A tryptophan sits in a loop on our target, a DUF4440 domain-containing protein from Alphaproteobacteria. On one side of it lie an arginine and an aspartate, and on the other a greasy patch with two methionines. The structures and binding changes that follow all came from computation, and none was measured.

The target sequence: MMDDGKVWSGEKRFWLEGSEAFDALMDDECLMVFPGMGVMPAMETRDALRHAPRWSSVDFADCKIARPDADTLVLAYKAEGHRDGDTPYRAYCSSTYRCHDHRWKLVQHQQTPLR

The starting binder, a 94-residue helical miniprotein: MSYIERVEELLERAIEEYRKGASRETFLEIMEELEEILEEYGKDSEEIERLLEMVEDVKDFIYENDSIFMKFILLVMAVERVMEKLEKLEERRQ

The predicted pose of the binder on its target:
């Protein structure tokens, strides 16, 4: 069972690292939901973010983990993304991870943006 | 210039304008040009109609959200999606 600290560190990698995190931690069957874009399958997400710069830092608040079974993690949190000289981006987020062959991979992520 | 080449130029422009400190208005102009390309390309295609709906939803986000960087990320995602869908549609027209 992955401990909570490693779970949250892994989630932050998606905000901070871009394609490296997606290649390492996102399941090929993952479904992403982003503002405006709607539903994005894993391949589309990887392609769309291949060249996008990433957040300089991210803070998580209101963090919760649900463990419905030994192979499933559900995260819920408030994210605040920072980029130098810009107004922070804030969103309530959820993520679901599944464990297969001792590897935890993201299978679902959604952002609900705040103003 | 082909439709796909025009969309590729929009991606390049978006990156350049972001680096220069693009405003919300600049991002909206780029999305409006993307919309014009889709309108010129498509006639009664469900795929083009869905892309036009996405463009409107992204424009709404760009108009309302305060994060320039998040606007840029979504703009890049939208332009990339259009480019991929047009490539597939062009392959079918061959």
């Amino acid at each position: 069972m992955m401990d909570d600290g490693k779970v949250w560190s892994g989630e932050k990698r998606f905000w901070l690292e871009g394609s490296e995190a997606f290649d390492a931690l996102m399941d090929d069957e993952c479904l992403m939901v982003f503002p405006g874009m709607g539903v994005m399958p894993a391949m589309e997400t990887r392609d769309a973010l291949r060249h996008a710069p990433r957040w300089s830092s991210v803070d998580f608040a209101d963090c919760k983990i649900a463990r419905p079974d030994a192979d499933t993690l559900v995260l819920a949190y408030k994210a605040e993304g920072h980029r130098d000289g810009d107004t922070p981006y804030r969103a309530y987020c959820s993520s679901t991870y599944r464990c297969h062959d001792h590897r935890w991979k993201l299978v679902q992520h959604q952002q609900t943006p705040l103003r | 210039m082909s439709y796909i080449e025009r969309v590729e130029e929009l991606l390049e422009r978006a990156i350049e304008e972001y680096r220069k400190g693009a405003s919300r208005e600049t991002f909206l102009e780029i999305m409006e040009e993307l919309e014009e390309i889709l309108e010129e390309y498509g006639k009664d295609s469900e795929e083009i109609e869905r892309l036009l709906e996405m463009v409107e939803d992204v424009k709404d986000f760009i108009y309302e959200n305060d994060s320039i960087f998040m606007k840029f990320i979504l703009l890049v995602m939208a332009v990339e999606r259009v480019m991929e869908k047009l490539e597939k549609l062009e392959e079918r027209r061959q």

The binder laid its fourth helix across the site, with Phe69 against that tryptophan, the target's Trp55, and Met77 in the greasy patch. Each round made substitutions in the best design so far and was judged against it.

## Round 1: Glu64 and Ser67

Glu64Trp with Ser67Tyr was predicted to diminish binding. Trp64 found no steady partner. Tyr67 reached the backbone of the target's Leu114, but gave up the serine's hydrogen bond to target Asp86, and the binder's Ile68 lost its backbone bond there too. The large ring may have unsettled this loop.

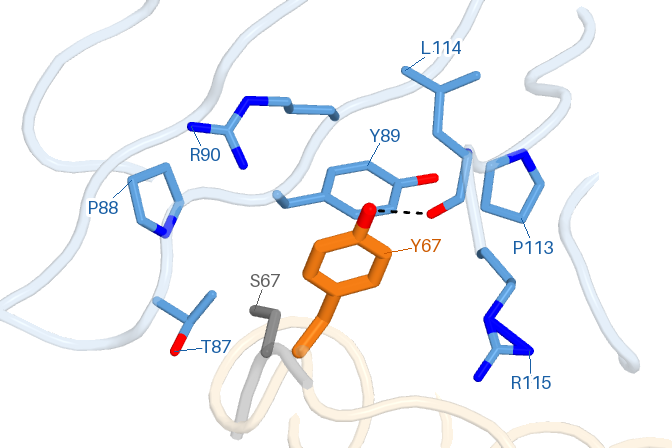
Ser67Tyr near target Thr87, Pro88, Tyr89 and Leu114, with the old side chain gray, the new one orange and target residues blue. The close-ups each come from a single predicted structure, whose polar contacts are dashed; a bond that most other predictions lack is treated as absent in the text.

## Round 2: Leu74 and Ala78

Leu74Asp and Ala78Pro badly underperformed in silico, and the binder could not be placed reliably. Leu74 had rested on the target's Pro35. Burying a charge there, or putting proline inside a helix, could each explain the loss.

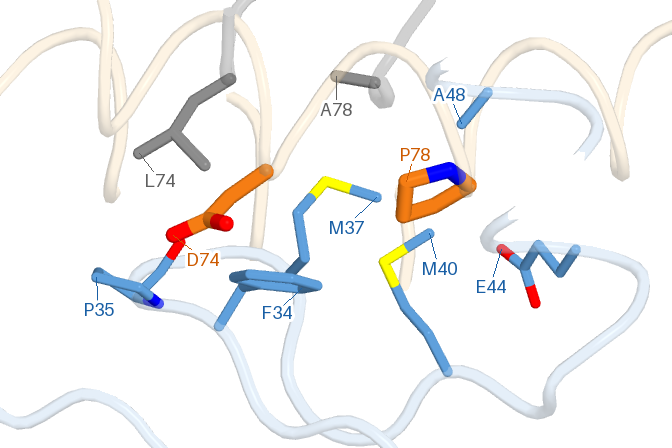
Leu74Asp and Ala78Pro, overlaid on the earlier pose, near target Pro35 and Met37.

## Round 3: Phe69 and Glu80

Phe69Gly plus Glu80Lys left predicted binding about level. Glycine surrendered the ring's packing against target Pro53, Arg54, Trp55 and Arg83, keeping just the backbone bond to Asp86. Lys80 gained a salt bridge to target Asp47. Either the ring mattered little or the changes cancelled, and the starting design stayed.

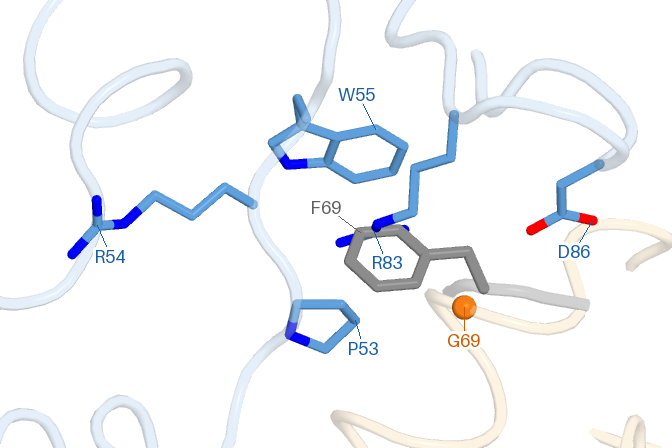
Phe69Gly beside target Pro53, Trp55, Arg83 and Asp86.

## Round 4: Asn65 and Phe69

Asn65Glu with Phe69Ser was predicted to boost binding. Ser69 still touched the target's Trp55, and now hydrogen-bonded to Arg83 and Asp86. A hydroxyl plausibly suits that charged pair better than a ring does. Glu65, which exchanged a bond to target Leu114's backbone for packing on Tyr89, may share the credit. Both were carried forward.

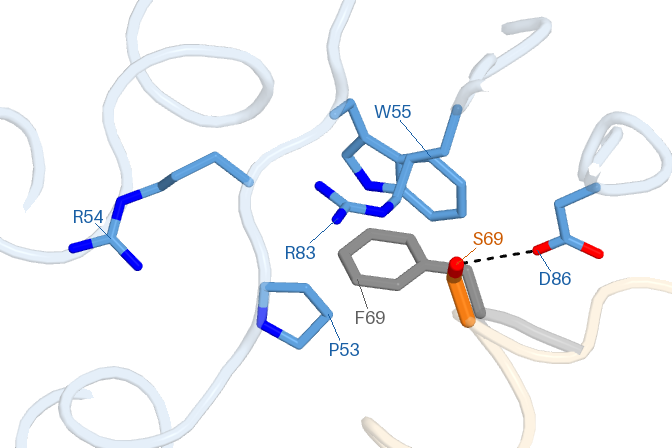
Phe69Ser with target Trp55, Arg83 and Asp86.

## Round 5: Val58 and Leu74

The predicted effect of Val58Gln and Leu74Met was negative. Gln58 added a hydrogen bond to the backbone of target Pro35, and Met74 touched that proline where leucine had most recently touched Met37. The binder's Asp57 slipped off target Gly36, but the contacts offer no clear explanation.

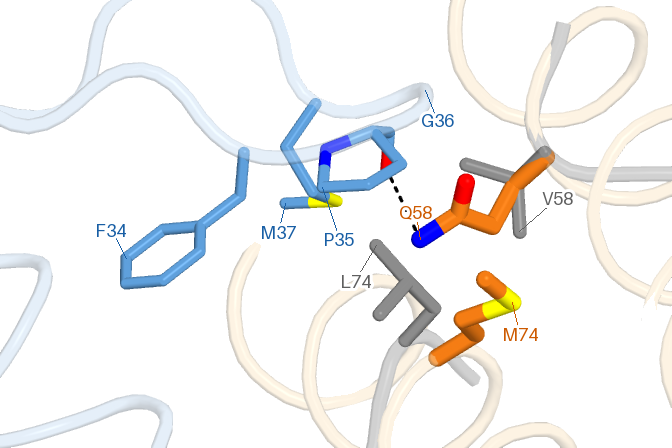
Val58Gln and Leu74Met around target Pro35, Gly36 and Met37.

## Round 6: Met54, Glu65 and Ser67

Together, Met54Phe, Glu65Asp and Ser67Glu were expected to hurt severely. No dependable complex emerged. Met54 had leaned on the target's Met37, Glu65 on Tyr89, and Ser67 had bonded to Asp86. Glutamate at 67 would probably repel that aspartate, though any of the three could be responsible.

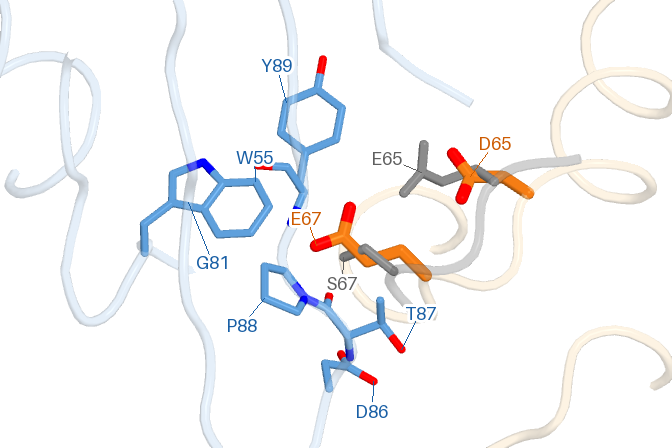
Ser67Glu and Glu65Asp near target Asp86 and Tyr89.

## Round 7: Tyr18, Tyr63 and Leu74

Tyr18Phe, Tyr63Arg and Leu74Ile outperformed the best design so far in silico. Phe18 stayed on the target's Pro53 but lost the tyrosine's bond to Arg83, while position 63 had no steady contact before or after. Ile74 settled on target Pro35 instead of Met37, perhaps a snugger hydrophobic fit, although its effect was not isolated. All three were kept.

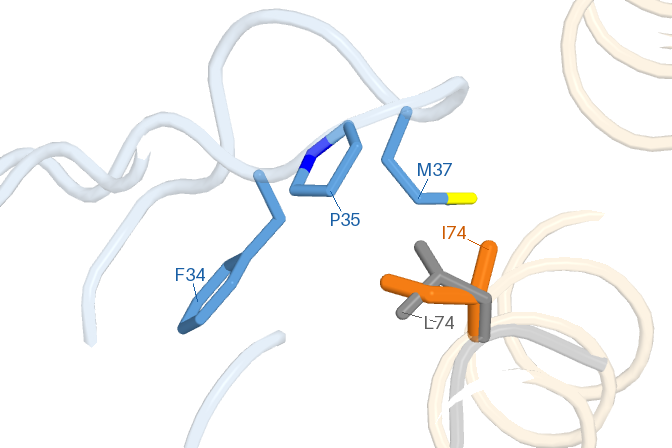
Leu74Ile among target Phe34, Pro35 and Met37.

## Round 8: Asp66 and Glu80

Asp66Pro with Glu80Phe made little predicted difference and was not adopted. Proline touched the target's Thr87 as aspartate had. Phe80 traded a hydrogen bond with target His51 for packing against Asp47, Ala48 and His51, apparently an even exchange.

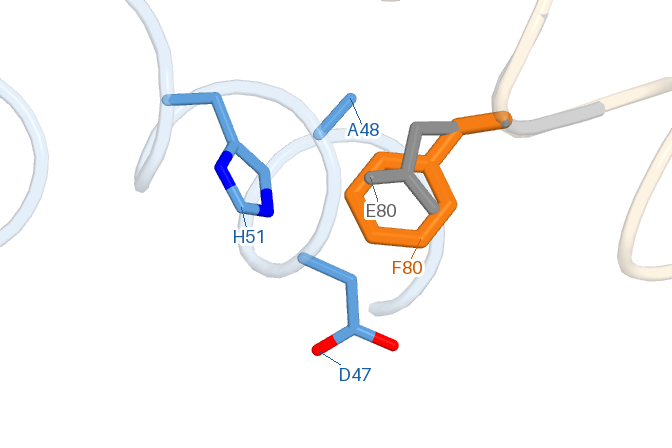
Glu80Phe against target Asp47, Ala48 and His51.

## Round 9: Ile15, Asp66 and Glu80

Ile15Leu, combined with Asp66Pro and Glu80Phe, was also neutral in silico and was set aside. Leu15 lost the isoleucine's contact with target His51, while Phe80 lay against Ala48 and His51. That contact from the binder's first helix seemed dispensable here.

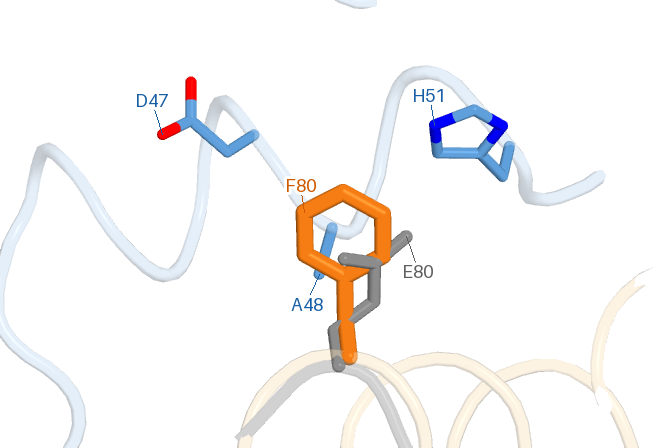
Glu80Phe alongside target Ala48 and His51.

## Round 10: Asp57, Glu65 and Met77

Asp57Glu, Glu65Lys and Met77Ile were predicted to weaken binding sharply. Glu57 stayed on the target's Gly36, and Lys65 left Tyr89 for Arg115, a like charge. Ile77 touched the same target residues as methionine: Phe34, Met37, Met40, Ala48 and Leu49. A branched side chain may fill that pocket less well, but the contacts cannot settle the cause.

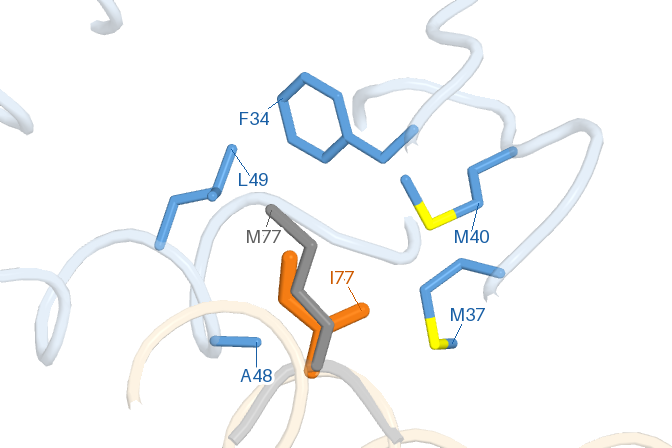
Met77Ile amid target Phe34, Met37, Met40, Ala48 and Leu49.

## Round 11: Ile15, Ser67 and Ile74

For Ile15Ala, Ser67Lys and Ile74Val, the predicted effect was strongly negative. Ala15 lost the target's His51, and Val74 moved from Pro35 to Gly36 and Met37. Lys67 touched only target Pro88, abandoning the serine's hydrogen bonds to Asp86 and the Thr87 backbone. Even a complementary charge failed to pair with the aspartate, suggesting that size matters here.

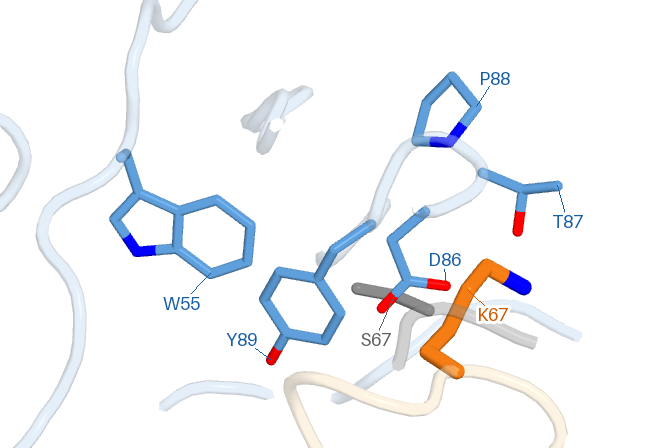
Ser67Lys near target Asp86, Thr87 and Pro88.

## Round 12: Phe61 and Met77

Phe61Tyr and Met77Ser were expected to hurt a great deal. Tyr61 preserved the packing on target Pro35 and Pro113, but Ser77 reached only Met37. Leaving the hydrophobic pocket largely empty was the likelier cause.

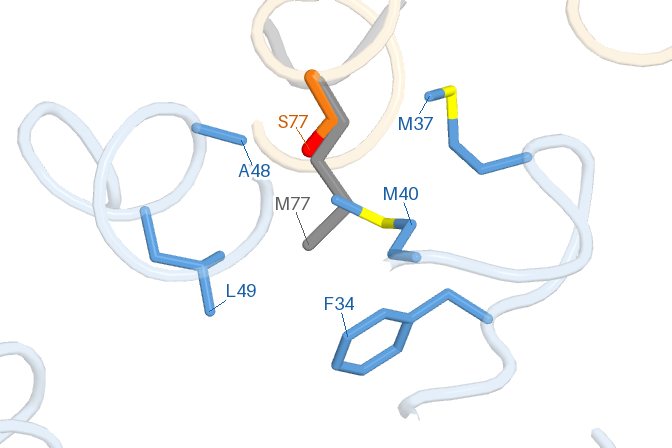
Met77Ser facing target Phe34, Met37, Met40, Ala48 and Leu49.

## Round 13: Leu11 and Glu80

With Leu11Glu and Glu80Phe, predicted binding held steady, and neither was retained. Leu11 had only grazed the target's His51, so glutamate had little to lose. Phe80 gave up the bond to that histidine and rested on Asp47 and Ala48.

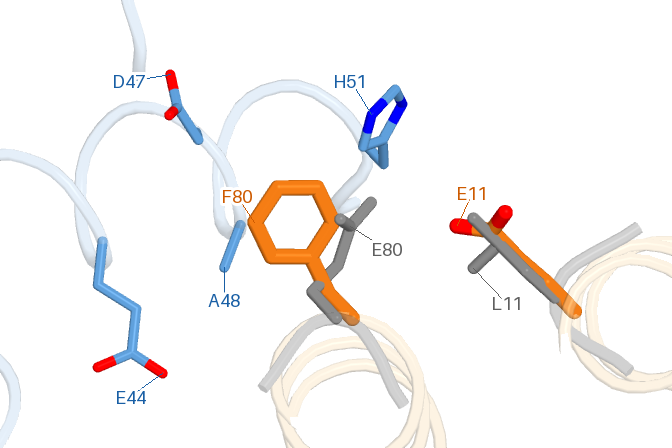
Glu80Phe and Leu11Glu near target Asp47, Ala48 and His51.

## Round 14: Phe18, Glu65 and Ala78

Phe18Ile, Glu65Lys and Ala78Val underperformed by a wide margin in silico. Ile18 lost the target's Pro53, and Lys65 left Tyr89 to bond with the Leu114 backbone. Val78 pressed on target Met37, perhaps crowding it, as the binder's Ile74 came off Pro35. Lysine at 65 had now accompanied two large losses, though never alone.

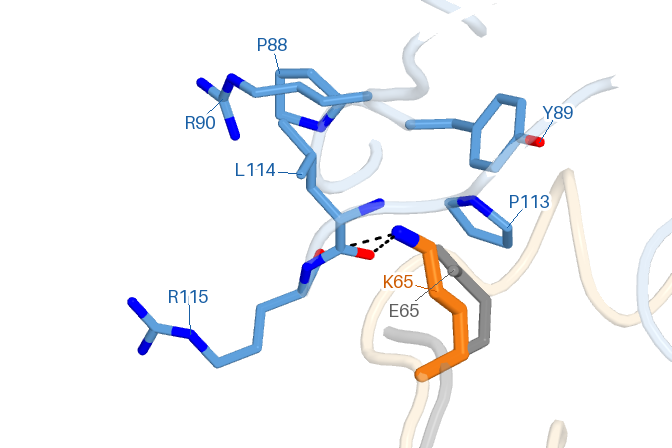
Glu65Lys near target Tyr89, Leu114 and Arg115.

## Round 15: Ser69 and Ile74

Ser69Asn with Ile74Lys was predicted to diminish binding greatly. Asn69 packed more widely but lost the side-chain bonds to target Arg83 and Asp86. Lys74 bonded to the backbone of target Pro35, yet brought a charge onto a nonpolar surface. Both changes could have been costly.

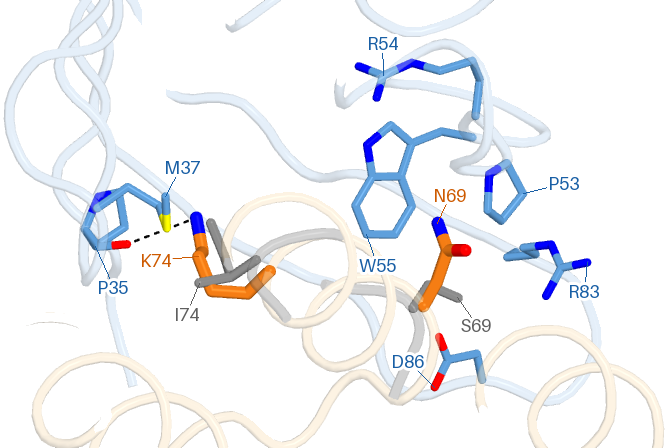
Ser69Asn and Ile74Lys with target Pro35, Trp55, Arg83 and Asp86.

## Round 16: Phe18 and Ala78

Phe18Tyr plus Ala78Ser performed much like the best design so far in silico, and did not replace it. Tyr18 stayed on the target's Pro53 and regained its bond to Arg83, while little Ser78 nestled against Met37. This hinted that round 7's gain owed little to position 18.

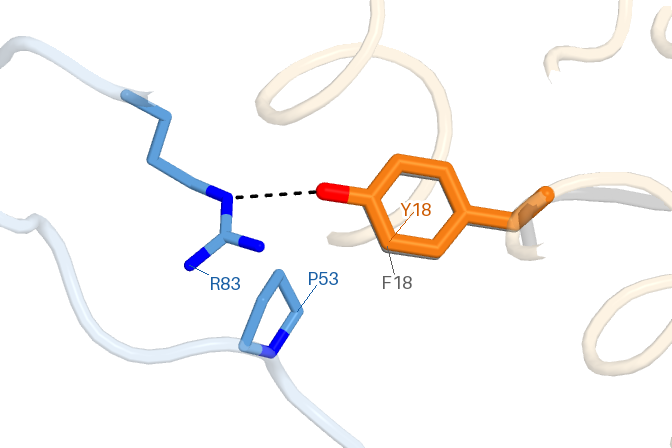
Phe18Tyr beside target Pro53 and Arg83.

## Round 17: Ser69, Met70 and Glu80

Ser69Ala, Met70Arg and Glu80Ala were predicted to weaken binding. Ala69 lacked the hydroxyl that had engaged target Arg83 and Asp86. Arg70 bonded to target Tyr89 but left Pro35, and Ala80 lost the bond to His51. Since position 80 had tolerated losing that bond before, the other two looked more suspect.

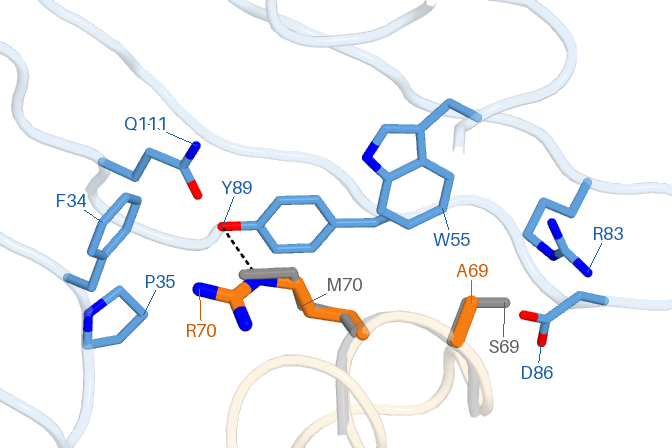
Met70Arg and Ser69Ala among target Pro35, Trp55, Arg83, Asp86 and Tyr89.

## The resulting design

The best design overall came from round 7 and carried Tyr18Phe, Tyr63Arg, Asn65Glu, Phe69Ser and Leu74Ile. It outperformed the start in silico, with a confidently modelled interface.

Its sequence: MSYIERVEELLERAIEEFRKGASRETFLEIMEELEEILEEYGKDSEEIERLLEMVEDVKDFIREEDSISMKFIILVMAVERVMEKLEKLEERRQ

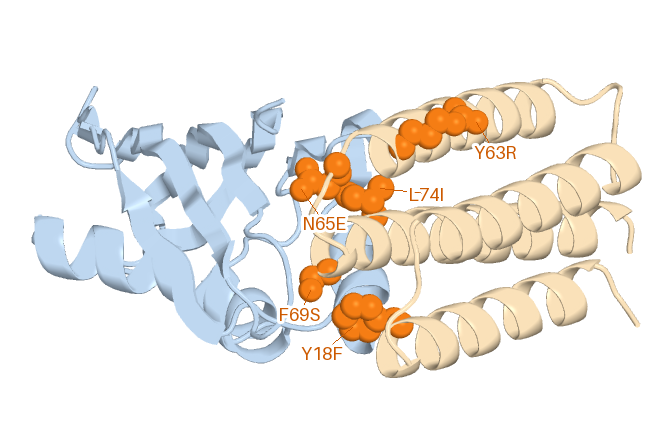
The whole final complex, with the target pale blue, the binder pale orange and side chains that differ from the start as orange spheres.

So what does this target want? With the caution that substitutions always came in groups, the predictions favor small hydrogen-bonding side chains at its Asp86: serines at binder positions 67 and 69, the second also reaching target Arg83. They favor methionine at 77 to fill the pocket lined by target Phe34, Met37, Met40, Ala48 and Leu49, and hydrophobic cover for target Pro35 from Phe61, Met70 and Ile74. Glutamate at 65 and either aromatic ring at 18 fitted this arrangement. The binder's Arg81, salt-bridged to target Glu44, looked valuable but was never varied, while position 80 accepted quite different side chains.

The predictions argue against larger residues at 67, a charge at 74, shortening or branching at 77, lysine at 65, and proline or valine at 78. A new hydrogen bond was often not enough to help when the existing fit was disturbed.